# Designing a minibinder against SepF

The target was SepF from *Marinitenerispora sediminis*, a bacterial cell division protein.

Target sequence: MSITDAESLNSYHTLSQGDPAIRLTKALRYSPHDYQSAVSEISIRYREGRVISIDLSKMNPHQASRLVDFCSGMAAGSHGWIYRITDHAIIITPQG

The site included helical residues L9 and P20 to K26, loop residues D19, A27 and D87, and strand residues such as R29, Y83, I85, T86 and A89. We began with a 94-residue minibinder that faced it with its second and third helices.

Starting binder: SSLEDVRRLKRLLAEAKRLYAKLKKRGKPEDKWDIQRLALIIRVGEVVERYLAEAKAEAGDKMSEEEIAELLKEEIDNAIALMIEVIEHVKKNQ

Structure prediction before any mutation:
């Protein structure tokens, strides 16, 4: 394994800030049905520092899209991270 | 039961590894992100297997395998949910 390029160093820094796989095993799973209650619940847990894994499959597509936009804005404004696993799953991670 | 969930985790992990190997061998550029999704859930599954092994070693014969699985129920459930999501996504994109 070569650890000499910028991509290798970035991967190494990610591991030192917390293994994403370890964080995902400890995530709070949430399967919202509607936008308003989801915004409220996600905001509370995110501000508590929780990693949240969100299953979008029970929301209609319009509300799911709105929720993704909300989560993206919250992460951007707070220097957190949002990761879209699939069309039906996102993960939001507050700054550690 | 929690033991049944551990067996399910192991089956999903094996399927993820099979899909990963299949896509890596095909070498199509459009599969790059699905390969990375599979690598992530494989690592998640392996982390949970490590937790199970560590808990078993610490408990010795003081806890049954069912009790150990129940102790780690949340980690197992999180891994299973994520694995199903990724595996179904990859299979749809075939």
């Amino acid at each position: 394994m070569s650890i000499t390029d910028a991509e290798s160093l970035n991967s190494y820094h990610t591991l030192s800030q917390g293994d994403p796989a370890i964080r995902l095993t400890k995530a709070l799973r949430y399967s919202p049905h509607d936008y308003q209650s989801a915004v409220s619940e996600i905001s509370i847990r995110y501000r508590e520092g929780r990693v949240i894994s969100i299953d979008l499959s029970k929301m209609n597509p319009h509300q799911a899209s709105r929720l993704v936009d909300f989560c993206s804005g919250m992460a951007a404004g707070s220097h957190g991270w949002i990761y879209r696993i699939t069309d039906h799953a996102i993960i939001i991670t507050p700054q550690g | 039961s929690s033991l049944e969930d551990v067996r399910r985790l192991k089956r999903l992990l094996a399927e993820a590894k099979r899909l990963y190997a299949k896509l890596k061998k095909r070498g199509k550029p459009e599969d790059k992100w699905d390969i990375q999704r599979l690598a992530l859930i494989i690592r998640v599954g392996e982390v949970v297997e490590r937790y199970l092994a560590e808990a078993k070693a610490e408990a010795g014969d003081k806890m049954s395998e069912e009790e150990i699985a129940e102790l780690l129920k949340e980690e197992i459930d999180n891994a299973i949910a994520l694995m199903i999501e990724v595996i179904e996504h990859v299979k749809k994109n075939q």

Every structure and change in binding described here was computed, not measured. All mutations were in the binder, and each mutant was built from, and compared with, the best design so far.

## 1. E74Y, E85H

This pair left predicted affinity about the same and was not kept. In helix 3, Y74 reached target K26 and hydrogen-bonded to the backbone of target A27, while H85 lost the glutamate's hydrogen bond to target T86. Gain and loss may have cancelled.

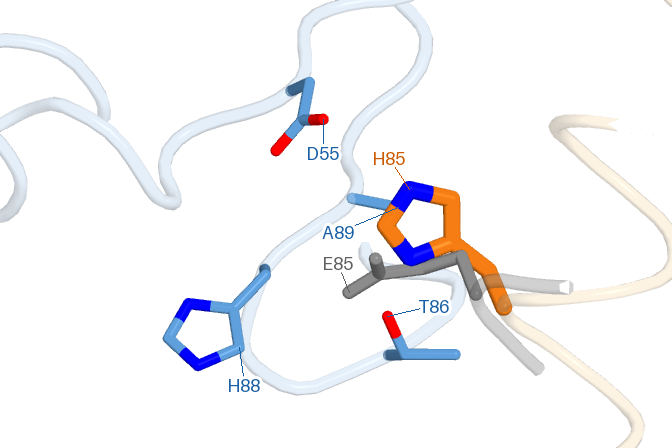
E85H near target T86, H88 and A89, with the old side chain gray, the new one orange and target residues blue. These views use one predicted model apiece and draw its polar contacts as dashes; the text follows the consensus of the predictions, so the two can differ.

## 2. E75N, D77S, E85N, H89W

Predicted affinity was lower with these four helix 3 mutations. N75 traded a salt bridge with target K26 for a hydrogen bond to target T25, and N85 only grazed the target. S77 bonded to target R29 and W89 reached target D87, but binder Y51 left target T25. No single cause could be separated.

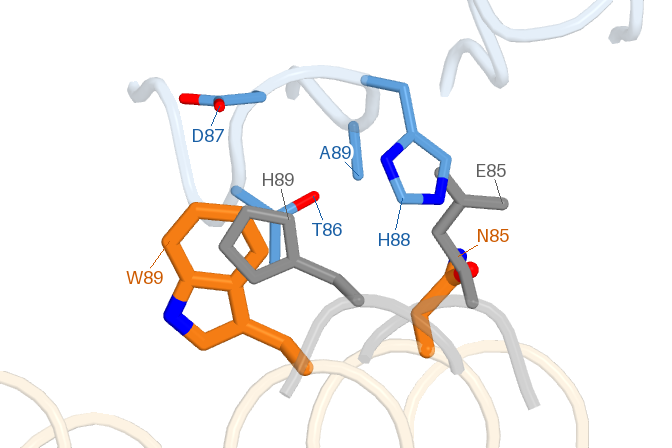
E85N and H89W beside target T86, D87, H88 and A89.

## 3. E75H, E85N

This mutant was predicted to weaken binding. H75 lay against target T25 and K26 without a salt bridge. As before, N85 made little contact and binder Y51 lost target T25, so asparagine may have been too short for position 85.

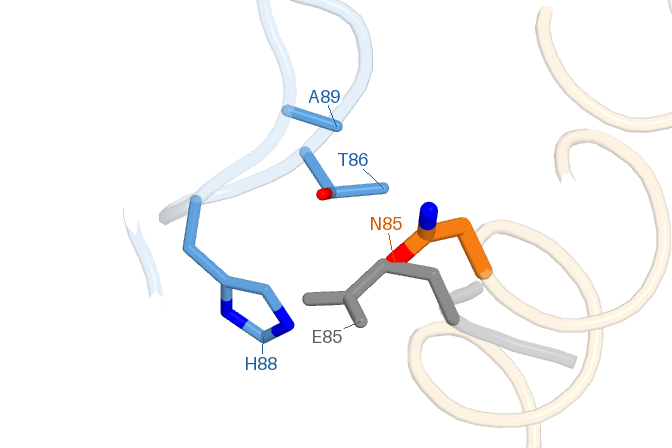
E85N with target T86, H88 and A89.

## 4. E75P, H89Q

The predicted effect was positive, and we carried both mutations forward. Q89 stayed against target T86 and added hydrogen bonds to target D87, including its backbone, a plausible benefit of a flexible amide. P75 merely brushed target T25, so an improvement was possible without the salt bridge to target K26.

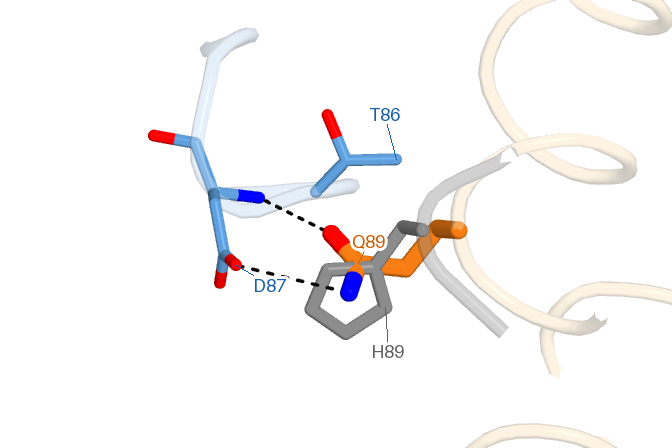
H89Q next to target T86 and D87.

## 5. D31N, E85M

Together these were predicted to boost binding, and both were kept. Loop position 31 made no lasting target contact in either form. M85 gave up the hydrogen bond to target T86 and rested on target A89, while binder R37 settled against target I85. A long nonpolar side chain may have suited the small, nonpolar alanine.

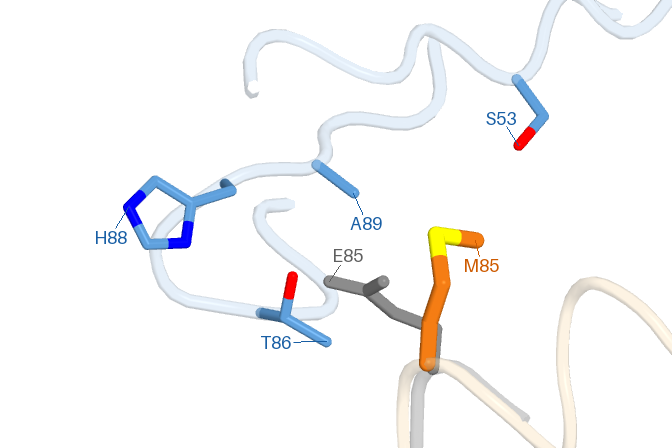
E85M among target S53, T86, H88 and A89.

## 6. R37M, V86Q

This mutant was inferior by the score. In helix 2, M37 still touched target I85 but could not make arginine's hydrogen bond to its backbone. In helix 3, polar Q86 lost valine's close fit against the same residue, and the binder moved. Either loss could have mattered.

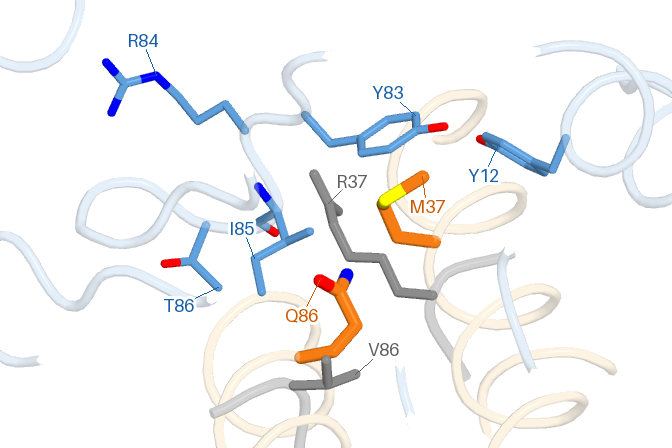
R37M and V86Q around target Y83, R84, I85 and T86.

## 7. I41V, R50Q, K73S

Predicted binding was essentially unchanged, and we kept none of these. Positions 41 and 73 had no persistent target contact, and Q50 lost only a glancing one with target I22. Added packing elsewhere, against target L24 and T25, brought no evident benefit.

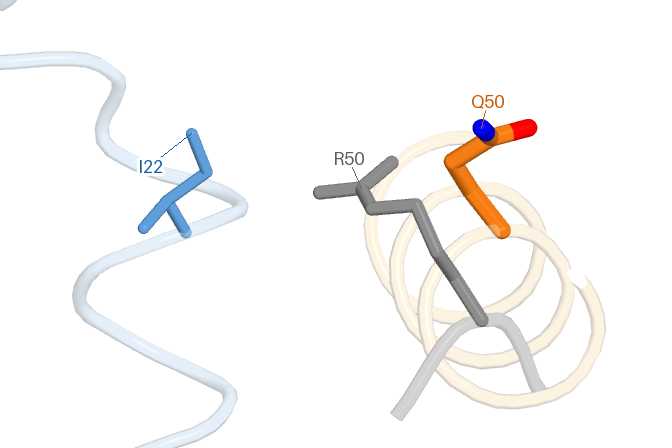
R50Q beside target I22.

## 8. R43L, E74D

The predicted effect was neutral, so the pair was set aside. L43, in helix 2, lost the salt bridge to target D19 and just skimmed target A21, while D74 remained peripheral. The salt bridge seemed dispensable here, perhaps because water competes well for surface charges.

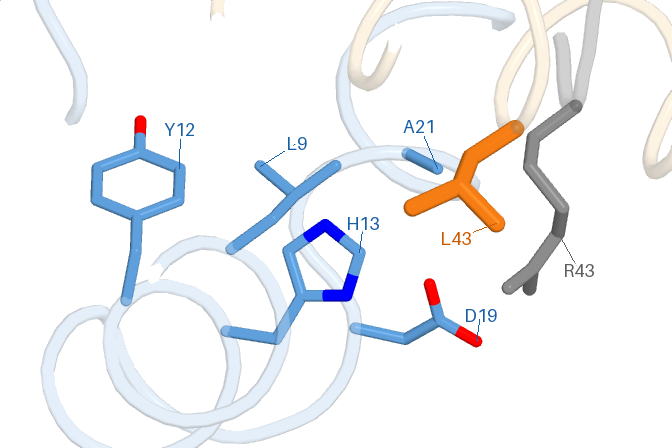
R43L near target Y12, D19 and A21.

## 9. V44Q, E74P, D77E, N78L

This mutant was far inferior by the score. No reliable complex emerged, so only the old contacts offered clues. V44 had sat against target A21 and L24, nonpolar partners ill suited to glutamine. N78 had hydrogen-bonded to target R29 and the backbone of target T25 and A27, which leucine's side chain cannot do. Proline might also have disturbed helix 3.

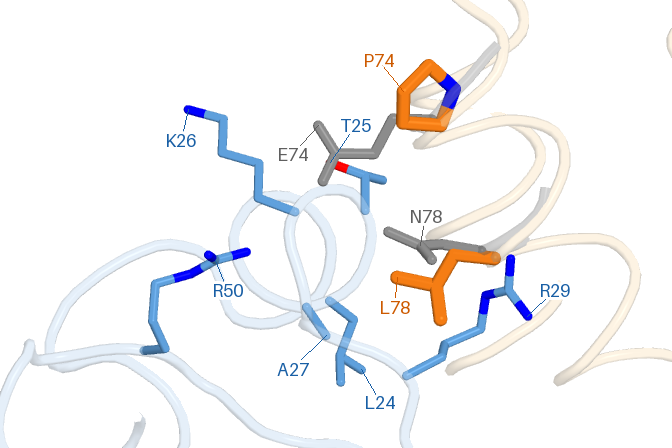
N78L and E74P, laid onto the earlier design's pose, near target T25, K26, A27 and R29.

## 10. L40V, V48L

These helix 2 mutations were predicted to diminish binding sharply. L40 had leaned on target Y12 and L24, whereas the shorter V40 hardly reached the target. The larger L48 pressed against target T25, but the binder shifted, and its V47 and Y51 lost that residue. Side-chain size apparently mattered even among hydrophobic residues.

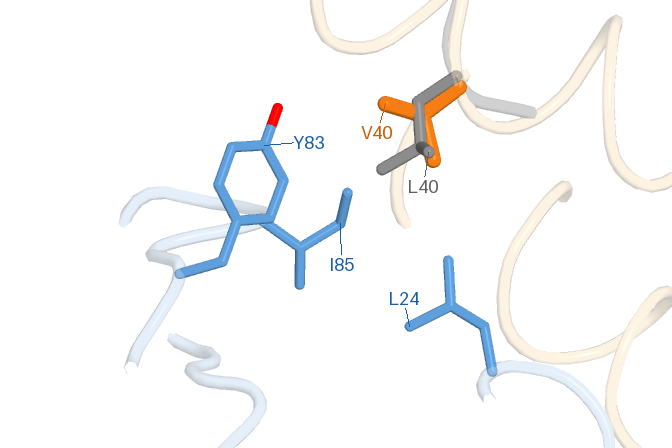
L40V with target L24, Y83 and I85, the old binder laid onto the new pose.

## 11. A81V, Q89E

The predicted effect was negative. V81 touched target R29 as alanine had. E89, however, lost glutamine's hydrogen bonds to target D87 and put a negative charge beside that aspartate, making repulsion a likely contributor. Binder R37 also lost its packing against target I85.

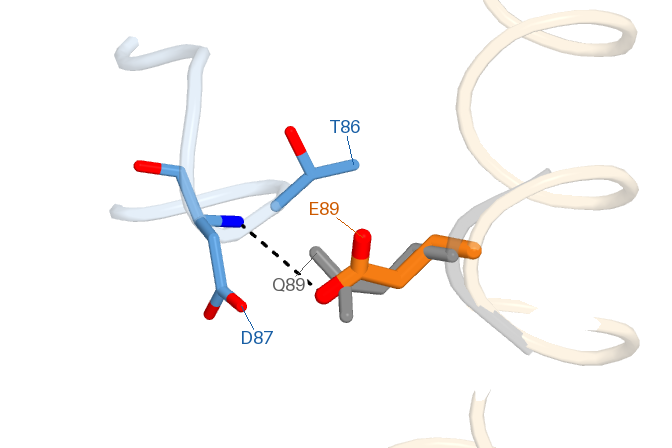
Q89E facing target T86 and D87.

## 12. R37S, R43F, N78F, A81P

Predicted affinity was much lower, and the binder could not be placed with confidence. The mutations removed R37, which had bonded to the backbone of target I85, R43, which had paired with target D19, and N78 with its hydrogen bonds. Proline also entered helix 3. Several of these could have contributed.

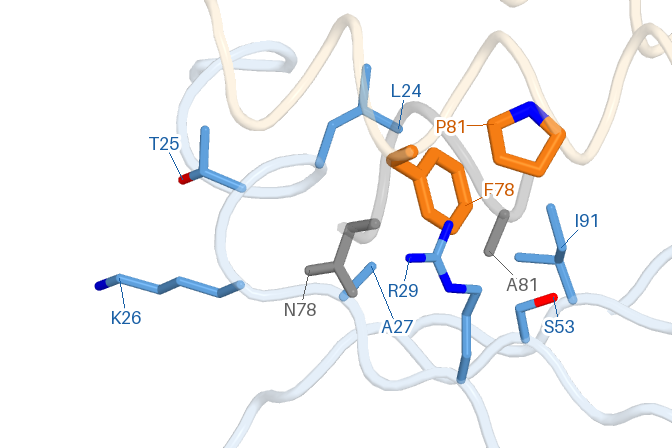
N78F and A81P near target T25, A27, R29 and S53.

## 13. Q36L, V44I, Q89M

This trio was predicted to weaken binding greatly, with no trustworthy arrangement of the complex. Q36 had touched target E7, and methionine could not replace the bonds from Q89 to target D87. Isoleucine's extra carbon may have crowded target A21 and L24, though that remained a guess.

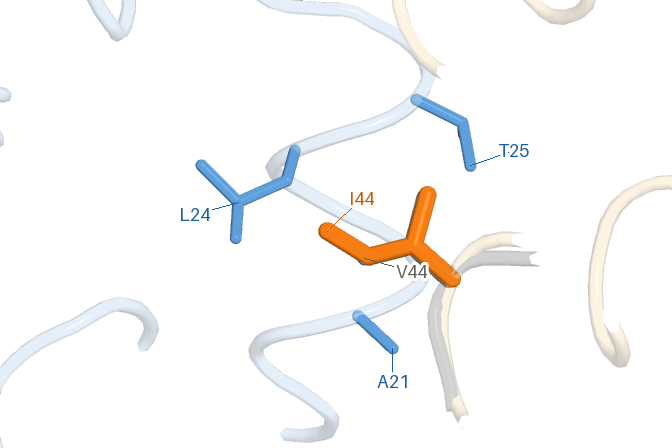
V44I, laid onto the earlier design's pose, with target A21, L24 and T25.

## 14. R50Q, L71E, D77S

This mutant was about level by the score and was not adopted. Q50 again lost a faint contact with target I22, position 71 stayed out of the interface, and S77 grazed target R29 as aspartate had. These positions appeared tolerant.

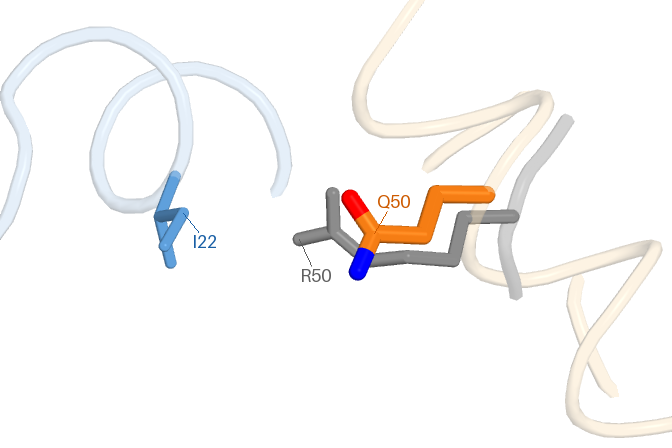
R50Q with target I22.

## 15. V44F, N78M

The predicted effect was strongly negative. F44 touched target A21, L24 and T25, and M78 touched target A27, R29 and S53, but the hydrogen bonds of N78 were gone. Binder V47 left target T25, and binder Q89 lost a bond to target D87. Added bulk seemed a poor substitute for a close fit and polar pairing.

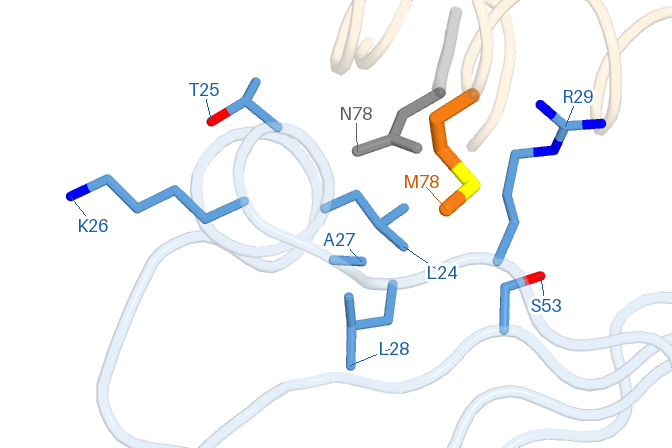
N78M among target T25, A27, R29 and S53.

## 16. I41V, D77S, I84T

Predicted affinity was higher, and all three were carried forward. V41 lightly touched target I85, S77 still grazed target R29, and T84 made no lasting contact. Binder V48 and L82 gained packing against target T25 and L24, respectively, but that had also happened in neutral mutant 7. The contacts did not explain the gain.

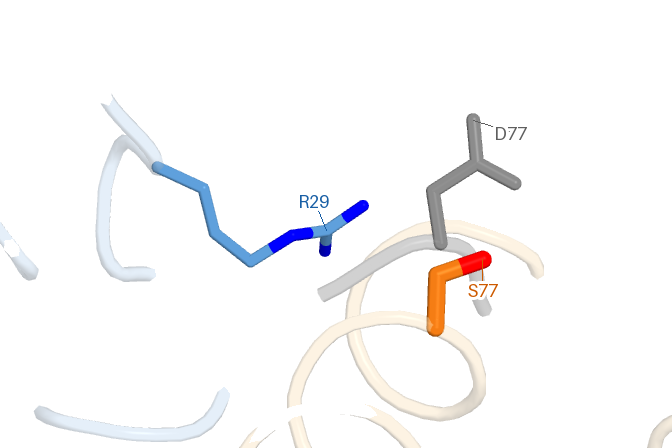
D77S beside target R29.

## 17. K17R, K32H, W33P, L71E

These were predicted to strengthen binding, and we kept all four. They were spread over the three helices and a loop, and none held a contact with the target before or after. Binder Q36 newly met target L9. Proline, often comfortable at the start of a helix, may have adjusted helix 2, but any such effect was indirect and uncertain.

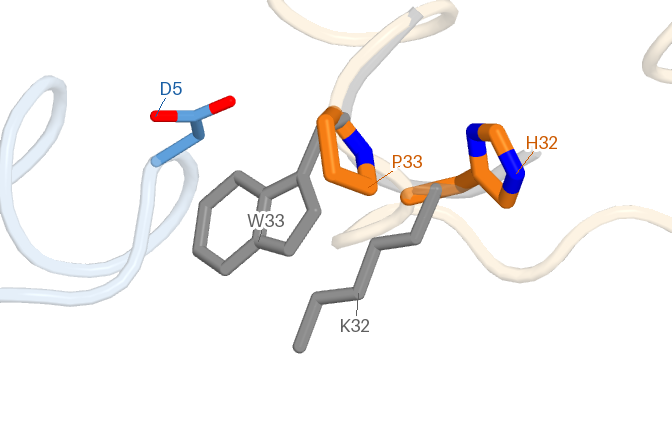
W33P and K32H with target D5, the old binder laid onto the new pose.

## 18. N31D, E74D, P75E, L82N

Predicted affinity was far lower. Positions 31 and 74 remained marginal, and E75 restored the salt bridge to target K26. N82 still touched target L24, but now set a polar amide against a hydrocarbon side chain, a plausible cost. Binder V48 and V86 also lost their contacts with target T25 and I85, respectively.

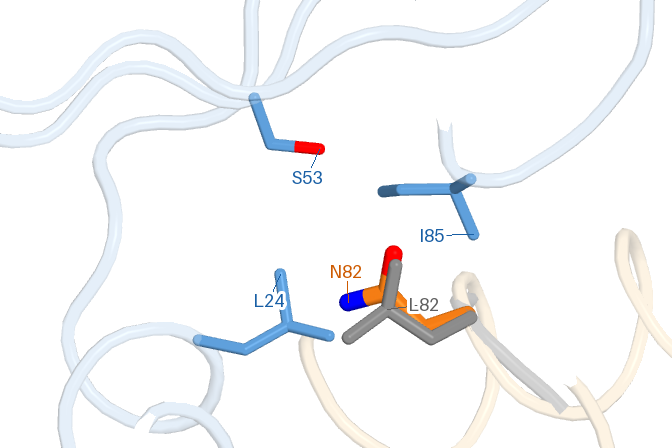
L82N near target L24, S53 and I85.

## The final design and its interface

Mutant 17 was the best overall, far superior to the start by the score and with a confidently predicted interface. It carried K17R, D31N, K32H, W33P, I41V, L71E, E75P, D77S, I84T, E85M and H89Q.

Final binder: SSLEDVRRLKRLLAEARRLYAKLKKRGKPENHPDIQRLALVIRVGEVVERYLAEAKAEAGDKMSEEEIAEELKEPISNAIALMTMVIEQVKKNQ

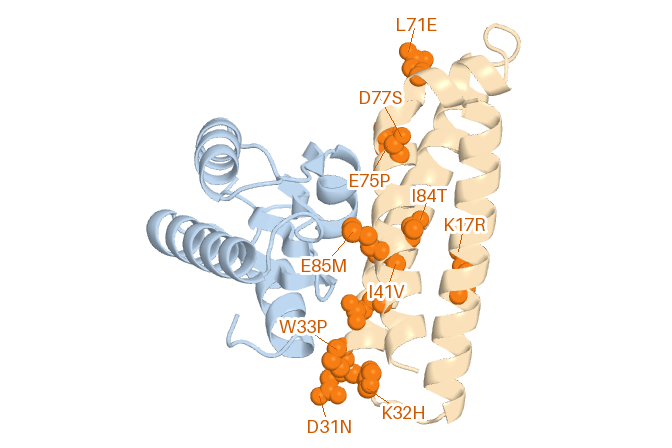
The final complex, with the target pale blue, the binder pale orange and side chains that differed from the start as orange spheres.

Because mutations came in groups, the lessons for single positions were inferences. The predictions favored a closely fitted hydrophobic face: binder L40, V44 and L82 around target L24, binder V47, V48 and Y51 along target T25, binder V86 against target I85, and methionine at binder position 85 over target A89.

They also favored well-placed hydrogen bonds: binder R37 to the backbone of target I85, binder N78 to target R29 and the backbone of target T25 and A27, and a neutral glutamine at binder position 89 to target D87. Salt bridges to target D19 and K26 appeared optional.

What the predictions argued against was resizing the hydrophobic side chains at binder positions 40, 44 and 48, making 44, 82 or 86 polar, replacing N78 with a nonpolar residue, or putting a negative charge beside target D87.